Designing a minibinder against cytochrome c oxidase assembly factor 1 homolog

The target was the cytochrome c oxidase assembly factor 1 homolog from Bdelloidea: MAFKFAVIGSSMVLVGYTTYKFMLKPNPKIYTEKPFFDEALLLTRGYKPITEKLVEPIQPLKIDTSNEFNNLTLLGAQIQIPIRGAQRSGIVYCYATRDSLDDEWHVDKLEFKSNNQPNRYLFYDRSLRRVPTPFEQEFLDYKKELEEKKAKESMTSSTTPAPV

The starting minibinder was: SRLERIYEGLQADAEEIARNSPILQQYVEYGPNGVLVLRLTDEEYEEHFADPGDDEDFQKRHFQLREVLLTIEEVQEEIEAQ

The predicted pose of the binder on its target:
Amino acid sequence: MAFKFAVIGSSMVLVGYTTYKFMLKPNPKIYTEKPFFDEALLLTRGYKPITEKLVEPIQPLKIDTSNEFNNLTLLGAQIQIPIRGAQRSGIVYCYATRDSLDDEWHVDKLEFKSNNQPNRYLFYDRSLRRVPTPFEQEFLDYKKELEEKKAKESMTSSTTPAPV
Amino acid sequence: SRLERIYEGLQADAEEIARNSPILQQYVEYGPNGVLVLRLTDEEYEEHFADPGDDEDFQKRHFQLREVLLTIEEVQEEIEAQ
Repeated sequence: MAFKFAVIGSSMVLVGYTTYKFMLKPNPKIYTEKPFFDEALLLTRGYKPITEKLVEPIQPLKIDTSNEFNNLTLLGAQIQIPIRGAQRSGIVYCYATRDSLDDEWHVDKLEFKSNNQPNRYLFYDRSLRRVPTPFEQEFLDYKKELEEKKAKESMTSSTTPAPV
Repeated sequence: SRLERIYEGLQADAEEIARNSPILQQYVEYGPNGVLVLRLTDEEYEEHFADPGDDEDFQKRHFQLREVLLTIEEVQEEIEAQ
């Protein structure tokens, strides 16, 4: 009697615990399906110092849902996004929020750490979206004018016969 | 030239940002050719990020300084491409 109940009880507890852990273990998709995941990758792929160090293409790796850093609440999230480039790998630390359940998620901050170094640094902060300094703006204007000139020259080259 | 004027202005911007940060001003120096360089190691950054003391804007200023220094590099590359 007692031995049979102990064996059955232990088996049911083990099955229940395993089922509980499996069914309640966060699926990585709870993070990767959120708009802030795609926004974080877009901002990372647009940040030249990271893309030059890791070398394109930049691919996300599986998010470790057992990582205690990773947290998702109703209005806030912080996650480590492992990324891999052609030469190096690193971790993007993403901090995202929304104002209410009905509002869109936004990335607030992004930090990056290369796997070959112990440190991380901020490379995006939504609250620091600042007016460029006059000289930063002048360079942005220069680049815009340069791109317009190149586009115009490309159109002209496309309509002009190539030599031989 | 326009790019050289932009380059000089961005250097002044970087100097101002560093001057306004008690932490960052300890780690900036002029490299070869008078170029402002931030020699803050990743380890030093994390130590200050964890405990900025009286530098309430350390992370913000560090971000801004990095952005300006990267822009300076882009301008320099554009000058060399001409």

Every structure and binding outcome here was computed, and none was measured experimentally.

The first variant put serine in place of the binder's Leu3, tyrosine in place of Arg5 and arginine in place of Gln82. It was predicted to bind more weakly than the start. Leu3 had rested against target Phe139 and Tyr142, Arg5 had formed a salt bridge with target Glu138, and Gln82 had hydrogen-bonded to Tyr142. The variant could not be placed reliably, so its contacts were unknown.

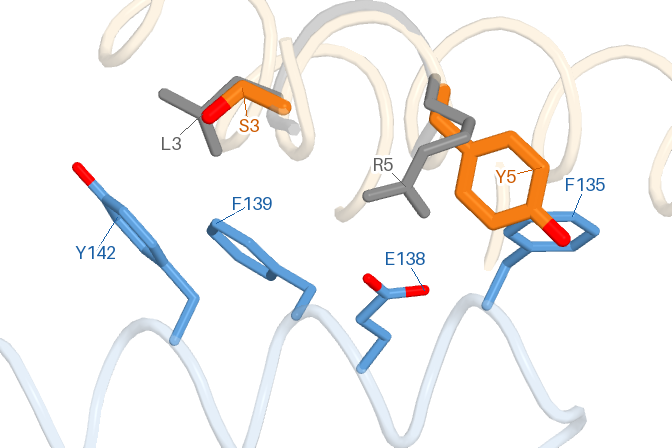
Serine in place of Leu3 and tyrosine in place of Arg5, overlaid on the earlier pose near target Phe135, Glu138, Phe139 and Tyr142, with old side chains gray, new ones orange and target residues blue. In every panel, a dashed line is a polar contact in that particular model; the discussion ignores those that don't recur across predictions.

Glutamate in place of Asp13, glutamine in place of Glu46 and proline in place of Gln59 left predicted binding about the same. The longer Glu13 kept a hydrogen bond to target Thr133 and also reached Phe135. Lost hydrogen bonds to target Arg120 and Glu111, and a lost salt bridge from binder Arg2, may have offset that gain.

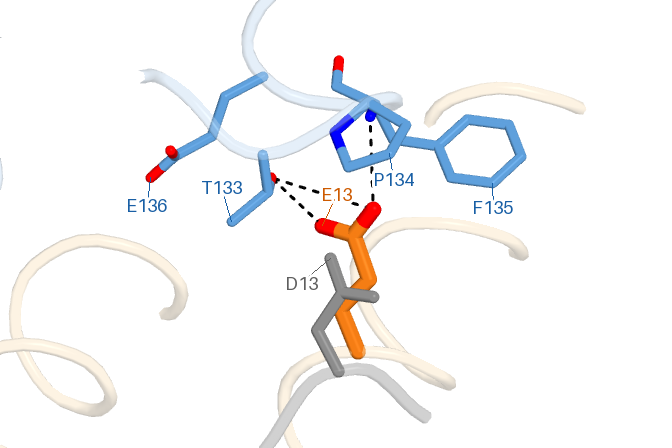
Glutamate in place of Asp13, with target Thr133 through Glu136.

With leucine in place of Asp13, isoleucine in place of Lys60 and methionine in place of Leu70, the binder was predicted to bind more weakly. Leucine's side chain could not reproduce the hydrogen bond to target Thr133, but without a dependable pose the cause stayed uncertain.

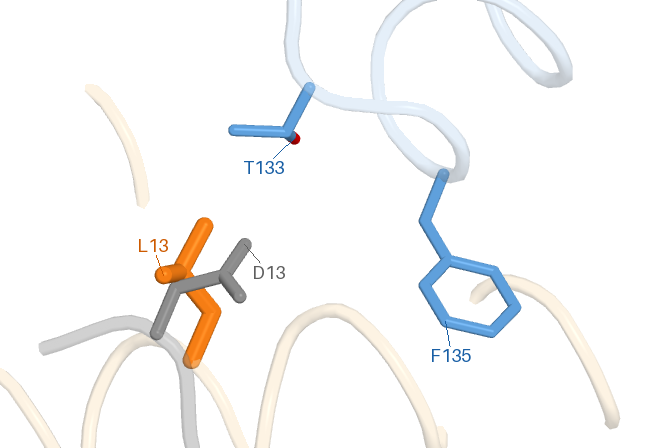
Leucine in place of Asp13, with target Thr133 and Phe135.

Next came glutamine in place of Tyr45, proline in place of Gln59 and glutamate in place of Gln64, and predicted binding was essentially unchanged. Position 45 stayed against target Tyr121 but left Arg120, and proline again gave up the bond to target Glu111. New contacts, including Glu64 against target Arg130, perhaps compensated.

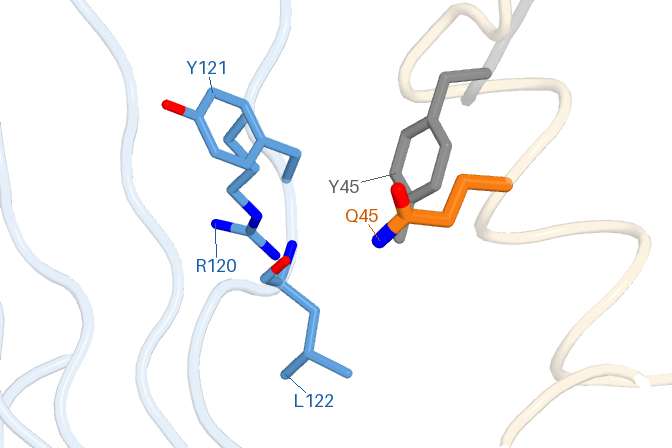
Glutamine in place of Tyr45, with target Arg120, Tyr121 and Leu122.

A variant with proline in place of Gln59, glutamate in place of Lys60 and lysine in place of Leu70 was predicted to bind more weakly, and the start remained the current lead. No trustworthy pose emerged. Since proline had been tolerated twice, suspicion fell on the replacements of Lys60 and Leu70, which had lain against the target's nonpolar Leu128 and Pro49, respectively.

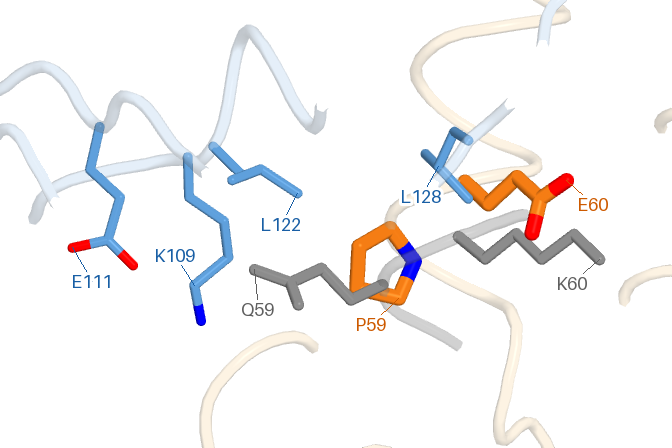
Proline in place of Gln59 and glutamate in place of Lys60, with target Lys109, Glu111, Leu122 and Leu128.

Methionine in place of Phe49, alanine in place of Gln64 and isoleucine in place of Val75 gave a design predicted to bind more tightly, which became the current lead. Ala64 met target Arg130, where glutamine had made no lasting contact, and binder Glu67 gained a salt bridge to that arginine. The smaller side chain may have made room for it, though no replacement was tested alone. Ile75 kept valine's contact with target Phe139, while Met49 had no steady partner.

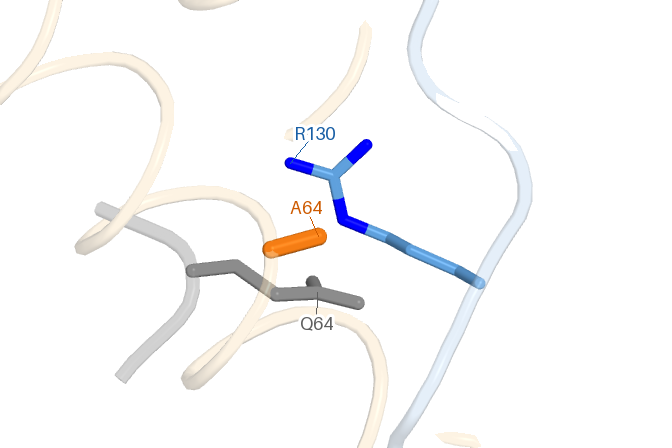
Alanine in place of Gln64, with target Arg130.

With asparagine alone in place of Val68, the new lead was predicted to bind far more weakly. Valine had sat against target Glu136, whereas asparagine made no consistent contact, and binder Asp13 lost its hold on target Thr133. A compact hydrophobic residue here may have helped seat the binder's first and fourth helices together on the target.

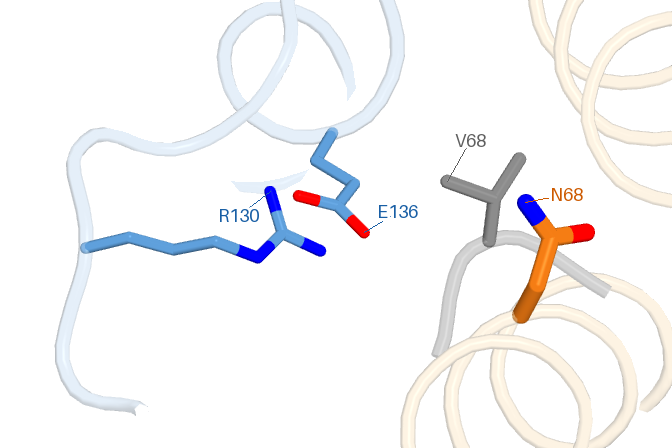
Asparagine in place of Val68, with target Arg130 and Glu136.

The following variant put glutamine in place of each of Tyr45, Glu46 and Leu70. It was predicted to bind more tightly and became the current lead. Positions 45 and 46 had lacked steady contacts in the previous lead. Now Gln45 lay against target Tyr121 and hydrogen-bonded to the backbone of Leu122, while Gln46 only grazed the surface. Gln70 traded leucine's contacts with target Tyr47 and Pro49 for one with Lys48 and a hydrogen bond to the Gly46 backbone. Amides suit exposed backbone, and a new salt bridge from binder Asp42 to target Lys53 may also have helped.

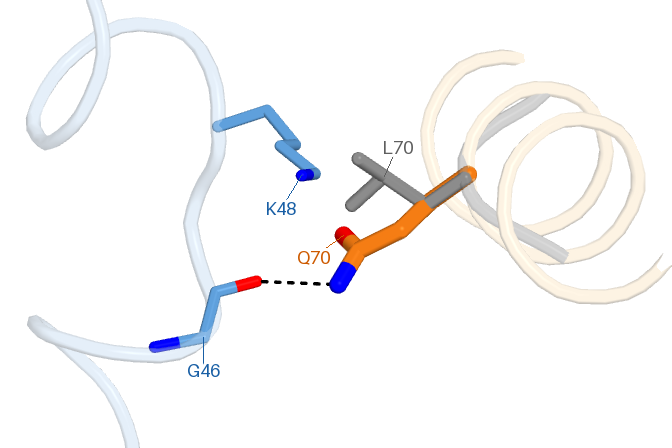
Glutamine in place of Leu70, with target Gly46 and Lys48 and the old binder overlaid on the new pose.

Tyrosine in place of Gln59, tryptophan in place of Glu74 and methionine in place of Ile75 weakened predicted binding. Tyrosine made fuller contact with target Leu122 and Leu128, and the other two stayed on target Phe139. Tryptophan, however, forfeited the salt bridge to target Lys143, one plausible cost among several lost contacts.

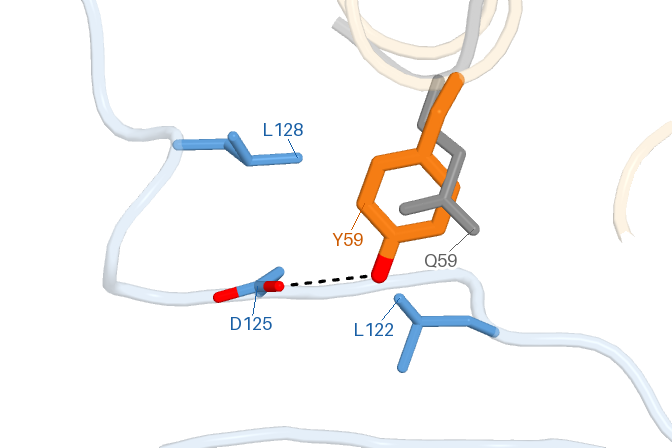
Tyrosine in place of Gln59, with target Leu122, Asp125 and Leu128.

Carrying only glutamate in place of Gln59, the binder was predicted to bind more weakly. Glutamine had merely brushed target Leu122 and Leu128. Glutamate settled against Leu128 but brought its negative charge near target Asp125, suggesting repulsion.

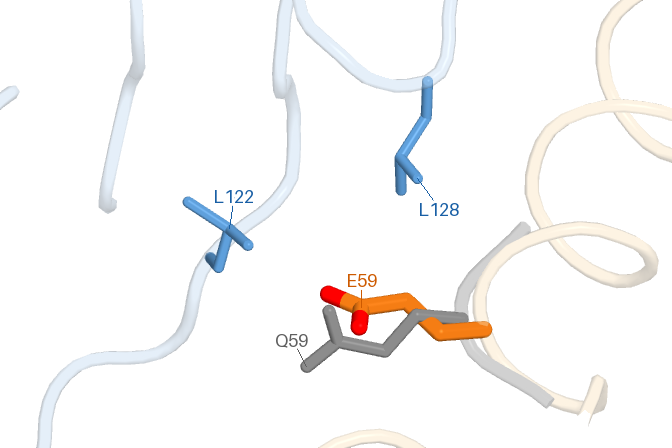
Glutamate in place of Gln59, with target Leu122 and Leu128.

Lysine in place of Arg5, methionine in place of Leu10 and tryptophan in place of Asp42 produced a variant predicted to bind more weakly. Methionine preserved leucine's contacts with target Phe135 and Glu136. The likelier costs were the salt bridges lost from position 5 to target Glu138 and from position 42 to target Lys53.

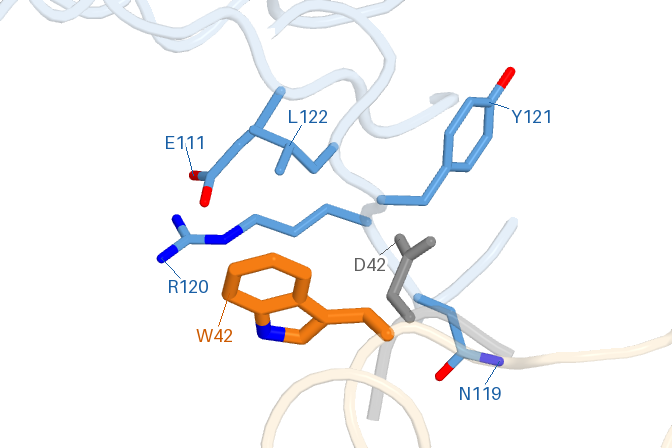
Tryptophan in place of Asp42, with target Asn119, Arg120 and Tyr121 and the old binder overlaid on the new pose.

Asparagine in place of Val68 was then tried on the current lead, and the result was predicted to bind far more weakly. Asparagine only skimmed target Arg130 and Glu136, and binder Asp13 again parted from target Thr133. The repeat supported the idea that valine steadied more than its own contact with Glu136.

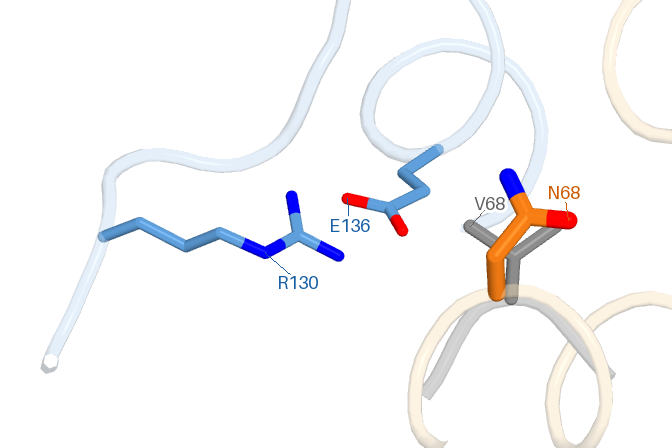
Asparagine in place of Val68, with target Arg130 and Glu136.

Another variant combined glutamate in place of Gln46, proline in place of Gln59 and valine in place of Ile75, and was predicted to bind more weakly. Glu46 gained a hydrogen bond to target Asn119 and valine still met target Phe139, while binder positions 49 and 59 lost touch with target Leu122. These mixed changes did not clearly explain the result.

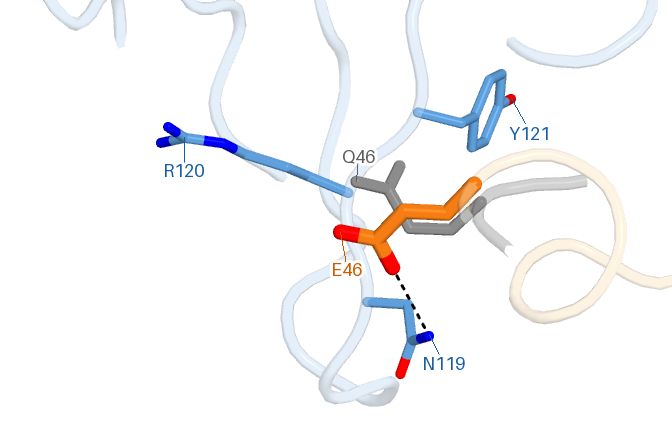
Glutamate in place of Gln46, with target Asn119, Arg120 and Tyr121.

For aspartate in place of Glu43, methionine in place of Gln45 and aspartate in place of Phe63, the prediction was weaker binding. Asp43 gained a salt bridge to target Lys53, but methionine dropped the backbone hydrogen bond to target Leu122. Phe63 had nestled among target Leu122, Phe123 and Leu128, and aspartate abandoned that hydrophobic patch, probably the largest cost.

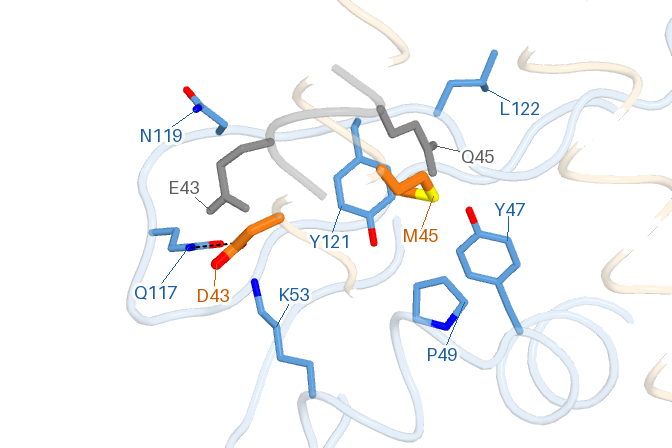
Methionine in place of Gln45 and aspartate in place of Glu43, with target residues including Pro49, Lys53, Gln117 and Tyr121.

Tryptophan in place of Asp42, now by itself, gave a design predicted to bind more weakly. The ring spread over target Asn119, Arg120 and Tyr121, but the salt bridge to Lys53 disappeared, as did contacts from binder Gln45 and Met49. Extra bulk apparently could not repay the lost charge pairing and disturbed neighbours.

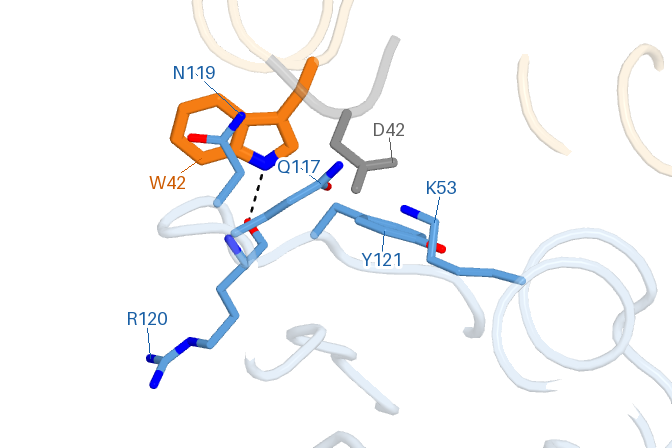
Tryptophan in place of Asp42, with target Lys53, Gln117 and Asn119 through Tyr121.

With aspartate in place of Gly31, the binder was predicted to bind more tightly, and the replacement was kept. Neither residue at this strand position had a steady target contact, so the effect was presumably indirect. Binder Gln45 switched its hydrogen bond from target Leu122 to Tyr47, and binder Gln46 gained one to target Asn119, but the contacts did not reveal why.

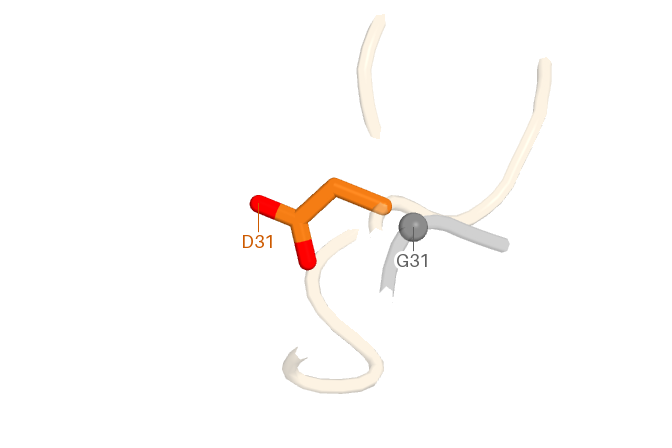
Aspartate in place of Gly31, with no target residue close enough to draw.

That variant was the best overall, predicted to bind far more tightly than the start and with a confidently modelled interface. It carried forward Asp31, Gln45, Gln46, Met49, Ala64, Gln70 and Ile75.

Its sequence was: SRLERIYEGLQADAEEIARNSPILQQYVEYDPNGVLVLRLTDEEQQEHMADPGDDEDFQKRHFALREVLQTIEEIQEEIEAQ

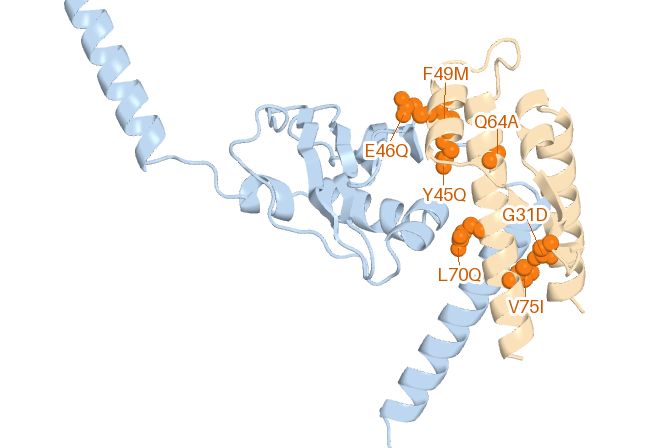
The final complex, with the target pale blue, the binder pale orange and side chains that differ from the start as orange spheres.

The predictions favored a binder that covered the target helix from Phe135 to Tyr142 with hydrophobic Leu3, Ile6, Leu10, Val68 and Ile75, and set aromatic Phe63 on the patch around target Leu122 and Leu128. Complementary charges surrounded these contacts, with binder Arg5, Asp42, Glu67 and Glu74 pairing with target Glu138, Lys53, Arg130 and Lys143, respectively, while binder Asp13 hydrogen-bonded to target Thr133. Aspartate at binder position 31 was favored on its own. A small residue at 64 and glutamines at 45, 46 and 70 were favored only in combinations, and Gln70 had no steady contact in the final model. The clearest things to avoid were asparagine at 68, negative charge at 59 near target Asp125, and trading the salt bridge at 42 for aromatic bulk.